# Substitutions in a minibinder against the bacterial ribonuclease P protein

Target, the protein component of bacterial ribonuclease P: MTSYTFTRELRLLTPAQFKSVFNNPLKASSADITLLAISNGQEHPRLGLTVPKRQVKHANQRNRIKRVIRESFRLHQDQIPDADIVVLVRHGCLAMDNAELHCLIEKLWRKLSRRFNG

Starting design, a helical minibinder of 73 residues: EKEKELKEKYDEILDIFIEIYVESYGISEKEAYKELKKIFKLYNKGSAKEYIKELKKVLIEENFEGLIKFFEQ

The two are predicted to dock like this:
Amino acid sequence: MTSYTFTRELRLLTPAQFKSVFNNPLKASSADITLLAISNGQEHPRLGLTVPKRQVKHANQRNRIKRVIRESFRLHQDQIPDADIVVLVRHGCLAMDNAELHCLIEKLWRKLSRRFNG
Amino acid sequence: EKEKELKEKYDEILDIFIEIYVESYGISEKEAYKELKKIFKLYNKGSAKEYIKELKKVLIEENFEGLIKFFEQ
């Protein structure tokens, strides 16, 4: 049985990895979530999450949003391009329940994949 | 009003910069704040121009010019 775990290999672990994404990223976005991505030369995607305190004030809500996005990333690894991906979250995500967040981020994975393959 | 808009952009840049360090190193926001004491001192003094200047300097020193360009577009 294949287990999709969120291990250290699947994370952006250094500021350098994050900053490389900002230099010339491919973008897939909605009003409340932006994905920035660059090809990474790995055999799998890597994820970096930013849920800024000014966008989402309370830590429990920041952690909720991070958990939903990490779970979706973990479950959809086969669909997501082999890219380093930075997620920028805005305050509108606070108004979404977990099902709405899952729906939104899944759309964005597909949008990102189309832009990588187009 | 232009200064206010620019400050709001740099506030967002600062928050993302902090989150990158929190996510990268697994440190607390309090620990990241400690590294940025000078910026927060300038922010609290109410001088938007000095705050933006110092934050820009730190971002360039940390090789985060891409972050600045992304938000200034």

The site on the target combines a nonpolar surface, formed by P15, F18, F22, L36 and L88, with a basic flank that includes R54 and R90. Helix 1 of the binder spans both, placing I16 and I20 on the nonpolar surface and D11, E12 and D15 beside the arginines. Binder helix 4 adds F64, L67 and F70, and the turn leading into it lies against target K19.

All structures and binding outcomes described here come from calculation, not from experiment. Each round is compared with the working design, the best sequence up to that point.

## Round 1: N63G

N63G, in the loop between binder helices 3 and 4, is predicted to impair binding severely. The asparagine rests against target K19, whereas the glycine variant cannot be placed reliably on the target. Glycine removes a side chain and loosens the backbone, which may matter in this particular sequence, but without a dependable model the cause is uncertain. The starting design is retained.

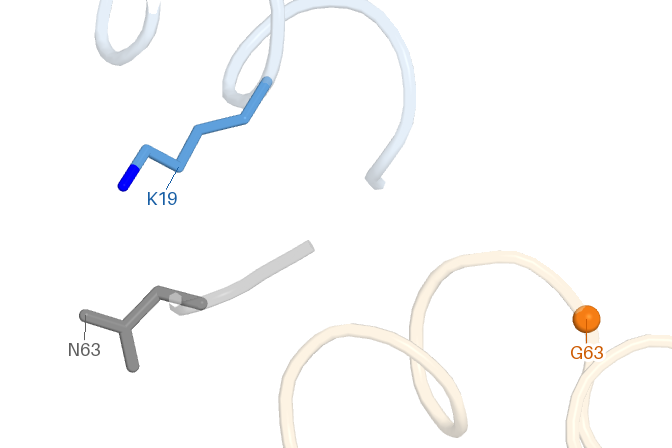
N63G beside target K19, with the variant laid onto the earlier pose; close-ups show the old side chain in gray, the new one in orange and target residues in blue. Here and below, any dashes link polar atoms that lie close in one sampled model; a bond that most other predictions lack is treated as absent in the text.

## Round 2: E12Y

With E12Y in helix 1, predicted affinity rises. The glutamate forms a salt bridge with target R90. Tyrosine instead lies against target Q55 and R90 and hydrogen-bonds to the backbone of V89. A broad ring with a polar tip appears to suit this spot better than a charge pair, even though binder Y21 loses contact with target P15 and binder E23 loses its salt bridge to target R70. E12Y enters the working design.

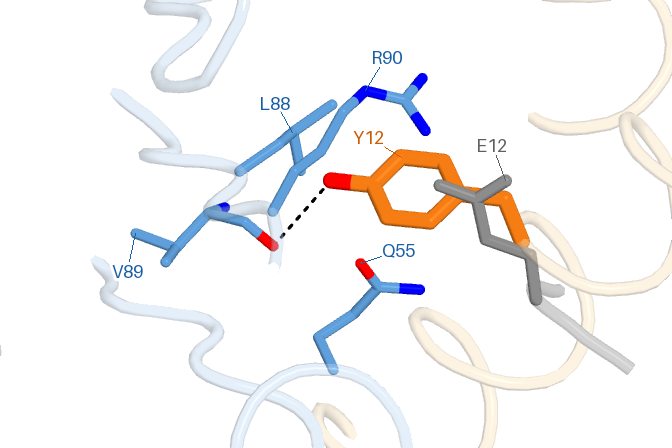
E12Y with target Q55, L88, V89 and R90.

## Round 3: D11S/Y12E/E62D

The D11S/Y12E/E62D variant comes out behind in the prediction. Binder D11 makes a backbone hydrogen bond with target R54, a residue that serine only grazes. Glutamate at position 12 recovers the salt bridge to target R90 but gives up the tyrosine contacts, while D62 keeps the backbone hydrogen bond to target K19. Undoing the previous gain is a likely cause, although the other substitutions may contribute. None is kept.

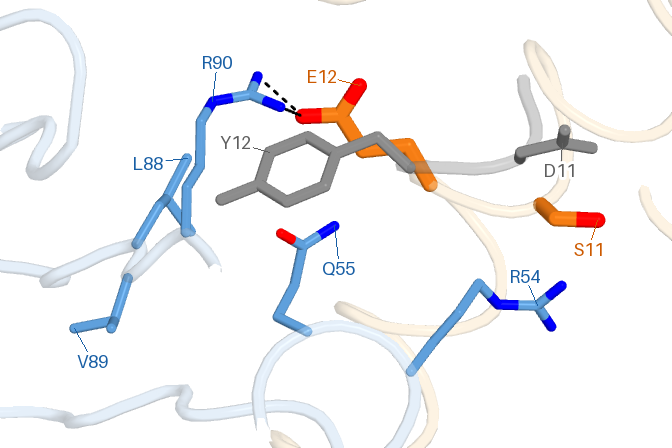
Y12E and D11S with target R54, Q55, V89 and R90.

## Round 4: Y12M/I20V

Y12M/I20V, both in helix 1, is disfavored by the calculation. Methionine still touches target R90 but lacks tyrosine's contact with Q55 and its hydrogen bond to V89. Binder I20 reaches target F18 and F22, whereas the shorter valine reaches only F18. Binder E19 also loses contact with target P52. Either substitution could account for the decline, and the working design keeps Y12 and I20.

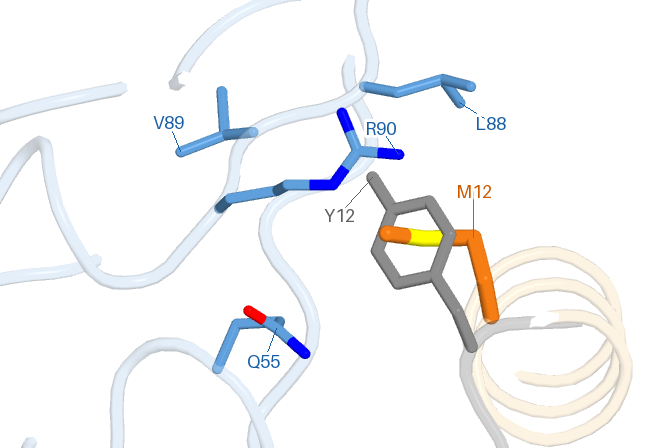
Y12M with target Q55, L88, V89 and R90.

## Round 5: D15L

Predicted affinity falls sharply with D15L. From helix 1, the aspartate sits against target P52 and R54, forming a salt bridge with R54 and a hydrogen bond with Q55. The leucine variant yields no trustworthy arrangement of the complex. Leucine can make neither polar interaction, which suggests that the carboxylate helps anchor the helix on this target loop. D15 stays.

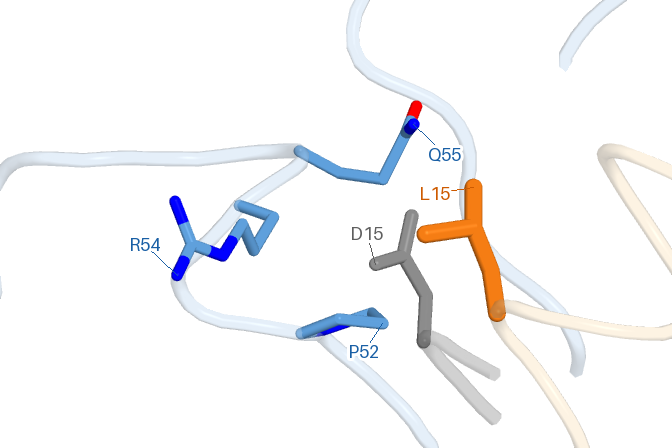
D15L with target P52, R54 and Q55.

## Round 6: E62Q

E62Q, at the end of helix 3, leaves predicted binding essentially unchanged. Glutamate and glutamine both make a backbone hydrogen bond to target K19. An interaction made through the main chain would be expected to depend little on side-chain charge. The working design keeps E62.

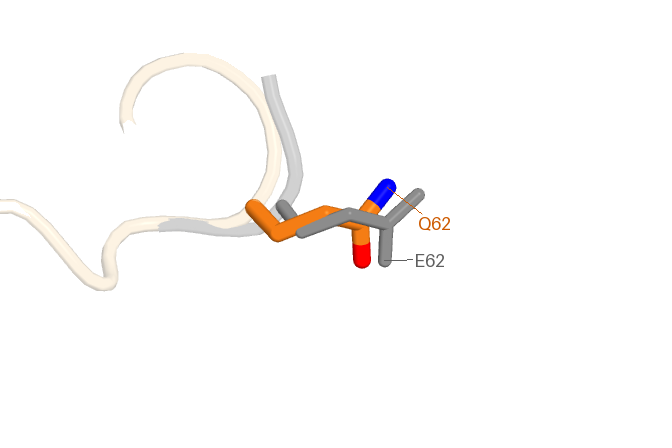
E62Q, with no target residue near enough to be drawn.

## Round 7: F70I

F70I in helix 4 gives a better predicted binder. Phenylalanine touches target P25 and L36, and isoleucine keeps both while adding F22. Elsewhere, binder I20 gains contact with target T50 and binder F64 with target F22, while binder D11 and S24 lose their links to target R54 and T14, respectively. The smaller, branched side chain may let helix 4 settle more closely around target F22. F70I is carried forward.

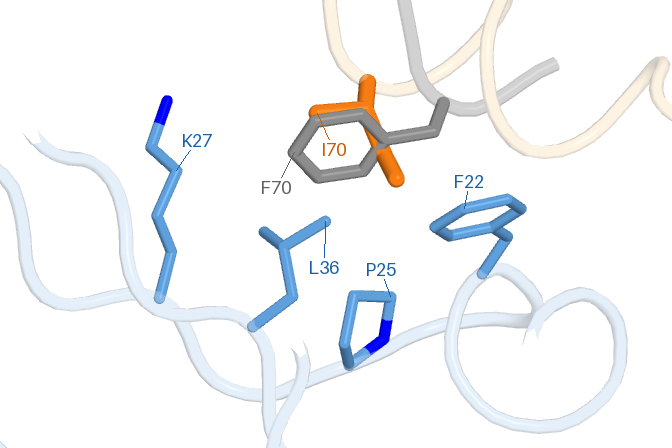
F70I with target F22, P25, K27 and L36.

## Round 8: E23Q/S24T

The calculation favors E23Q/S24T, a pair of neighbors in helix 1. In the working design, neither E23 nor S24 holds a persistent contact with the target. Q23 hydrogen-bonds to the backbone of target L49, and T24 nestles among target L13, T14, P15 and F18. Binder N63 also regains contact with target K19.

Glutamine offers a hydrogen-bond donor that glutamate lacks, and threonine's extra methyl group plausibly fills a small nonpolar recess. Their separate contributions are unknown, and both join the working design.

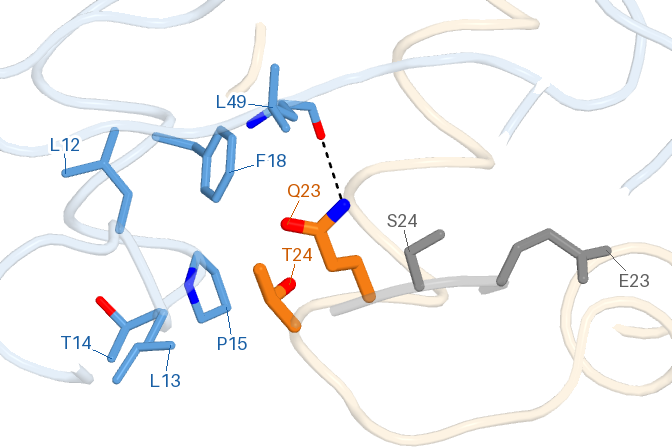
S24T and E23Q with target L13, T14, P15, F18 and L49, the old binder laid onto the new pose.

## Round 9: Y12W/E19V

Y12W/E19V comes out far behind in the prediction. The binder shifts on the target. Tryptophan lies on target L36 and L88, leaving tyrosine's partners Q55, V89 and R90. Valine at position 19 meets target F18, F22 and T50, where glutamate meets T50 and P52.

Binder D11 picks up interactions with target R54 and R90, but binder D15 no longer rests against R54, and binder I20 leaves target F18 and T50. The new side chains may draw helix 1 toward the nonpolar surface at the expense of its established fit. Neither can be blamed alone, and both are dropped.

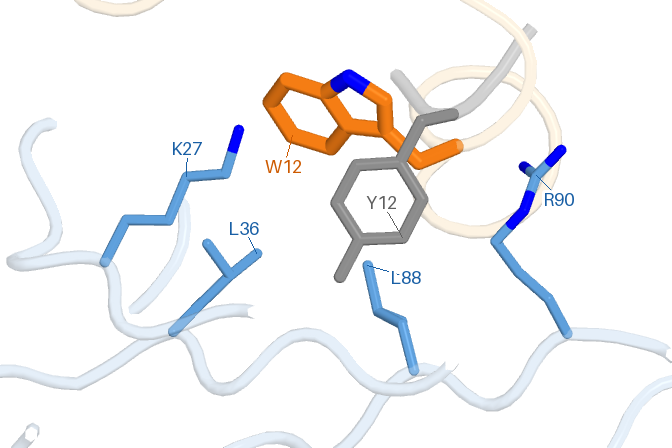
Y12W with target K27, L36, L88 and R90, the old binder laid onto the new pose.

## Round 10: D15F

D15F is predicted to impair binding. The ring leans on target R54 but loses aspartate's salt bridge to it, along with the hydrogen bond to Q55 and the contact with P52. Binder E19 trades its contact with target P52 for polar links to V51 and K66, and binder Y43 hydrogen-bonds to target R54, apparently without making up the loss. Together with D15L, this points to a preference for aspartate's polar interactions over nonpolar bulk. D15 is retained.

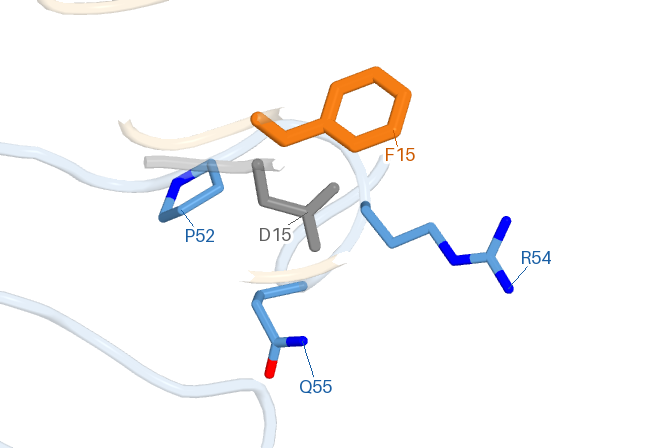
D15F with target P52, R54 and Q55.

## Round 11: Y21L/E62T/N63G

Y21L/E62T/N63G comes out ahead in the prediction. Position 21 in helix 1 has no lasting target contact as either tyrosine or leucine. T62 preserves the backbone hydrogen bond to target K19, while G63 only brushes that lysine, on which asparagine rests. Binder F64 gains contact with target P15.

These small changes do not clearly explain the gain. N63G alone is strongly disfavored in round 1, so its effect evidently depends on the surrounding sequence, whether the accompanying substitutions or those adopted in between. All three are carried forward.

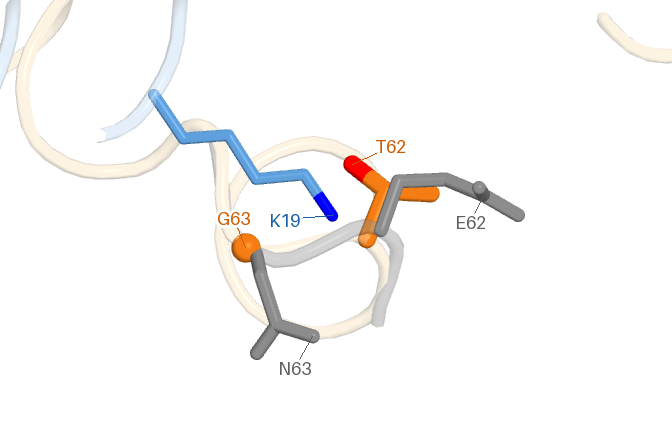
E62T and N63G with target K19.

## Round 12: E29I/I70V

The calculation finds little difference between E29I/I70V and the working design. In helix 2, isoleucine keeps glutamate's contact with target K53 but cannot form its salt bridge. V70 touches target F22, P25 and L36, as I70 does, and adds a backbone hydrogen bond to target K27. Both substitutions may be nearly neutral, or their effects may cancel. Neither is adopted.

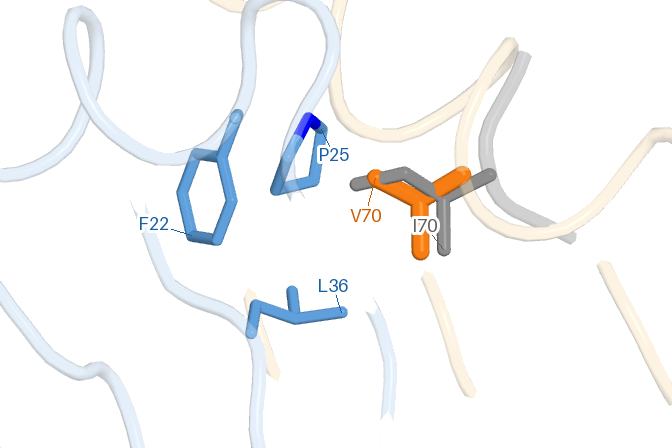
I70V with target F22, P25 and L36.

## Round 13: I70F

The reversion I70F produces a poorer predicted binder. Phenylalanine retains target P25 and L36 and reaches K27, but loses isoleucine's contact with F22. This mirrors round 7 in a later sequence and supports the inference that a compact aliphatic side chain fits here better than a ring. I70 stays.

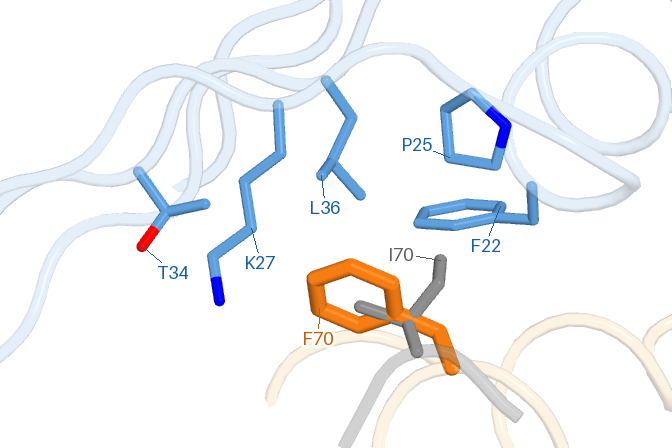
I70F with target F22, P25, K27 and L36.

## Round 14: Y12F/L67H/I70M

With Y12F/L67H/I70M, predicted affinity falls steeply. F12 remains against target Q55 and R90 and touches L88 in place of V89, but without the hydroxyl it loses the hydrogen bond to the V89 backbone. In helix 4, H67 sets a more polar group than leucine against target F22, and M70 keeps target F22 and L36 but loses P25. Binder I16 gains target P52, while binder E19 loses target V51. Each substitution has a plausible cost that this round cannot separate from the others, and the set is discarded.

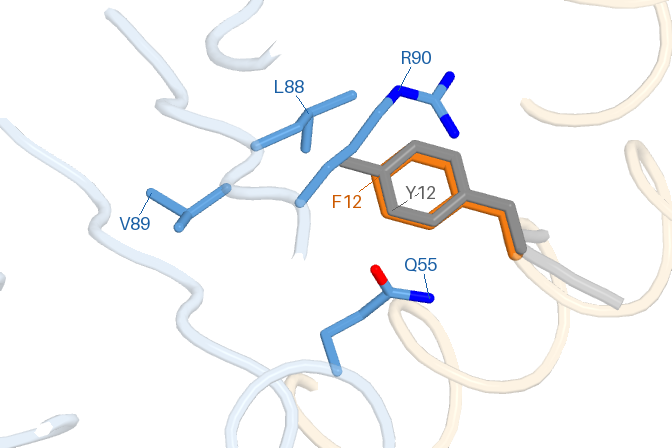
Y12F with target Q55, L88, V89 and R90.

## Round 15: L67E

L67E in helix 4 is disfavored by the calculation. Leucine and glutamate both contact target F22, so the difference probably lies in the chemistry of that contact. A carboxylate held against a phenyl ring sheds some of its water without gaining a countercharge, whereas leucine covers the ring with nonpolar surface. The working design keeps L67.

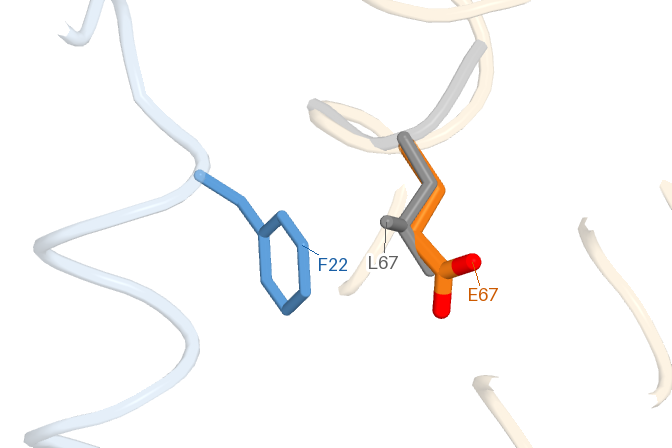
L67E with target F22.

## Round 16: D15T/E19L/G63D

D15T/E19L/G63D is a much poorer predicted binder. In the working design, D15 engages target P52, R54 and Q55, E19 lies along target T50, V51 and P52, and G63 skims target K19. The variant has no well-defined position on the target, so its contacts cannot be assigned. Losing D15 is a plausible cause given rounds 5 and 10, but the other substitutions may share in the effect. None is adopted.

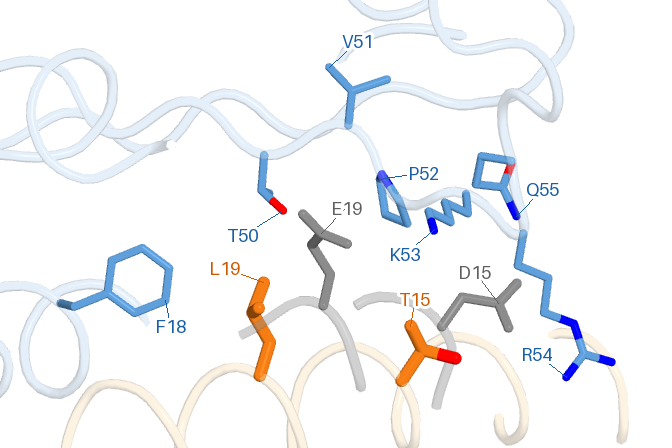
D15T and E19L with target T50, V51, P52, R54 and Q55.

## The final design and the preferences of the target

The best design overall is the one from round 11, which carries E12Y/Y21L/E23Q/S24T/E62T/N63G/F70I. It is a far better predicted binder than the starting design, and its interface is modelled with confidence.

Final sequence: EKEKELKEKYDYILDIFIEILVQTYGISEKEAYKELKKIFKLYNKGSAKEYIKELKKVLIETGFEGLIKIFEQ

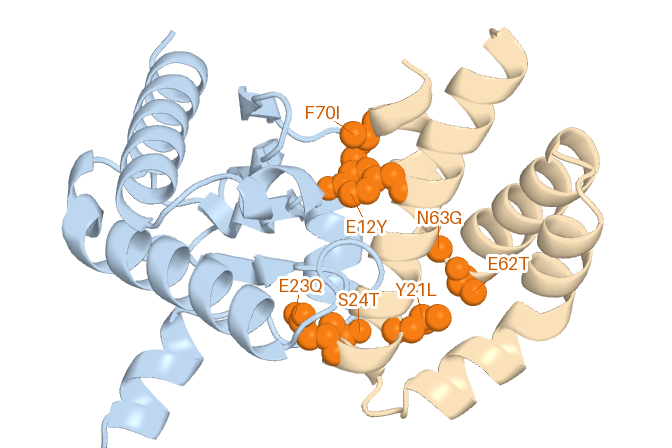
The whole final complex, with the target in pale blue, the binder in pale orange and side chains that differ from the start as orange spheres.

On the target's basic flank, the predictions favor specific polar interactions from helix 1. Binder position 15 does best as aspartate, paired with target R54 and Q55. Position 12 does best as tyrosine, with its ring against target R90 and a hydrogen bond to the V89 backbone. Further along the helix, Q23 and T24 are favored as a pair, one bonding to the backbone of target L49 and the other fitting beside target P15 and F18.

Around target F18 and F22, the predictions favor closely fitting nonpolar side chains, supplied by binder I20, F64, L67 and I70, while binder I16 and F71 cover target L88. Position 70 suits a compact, branched residue such as isoleucine, or possibly valine. Position 62 keeps its backbone hydrogen bond with every side chain tried and appears more permissive.

The calculations argue most directly against nonpolar replacements for binder D15, a negative charge at position 67 and phenylalanine at position 70. Replacing binder E19 with a nonpolar residue or shortening I20 also warrants caution, although those changes are disfavored only in combination with others. Glycine at position 63 has to be judged in the sequence that carries it.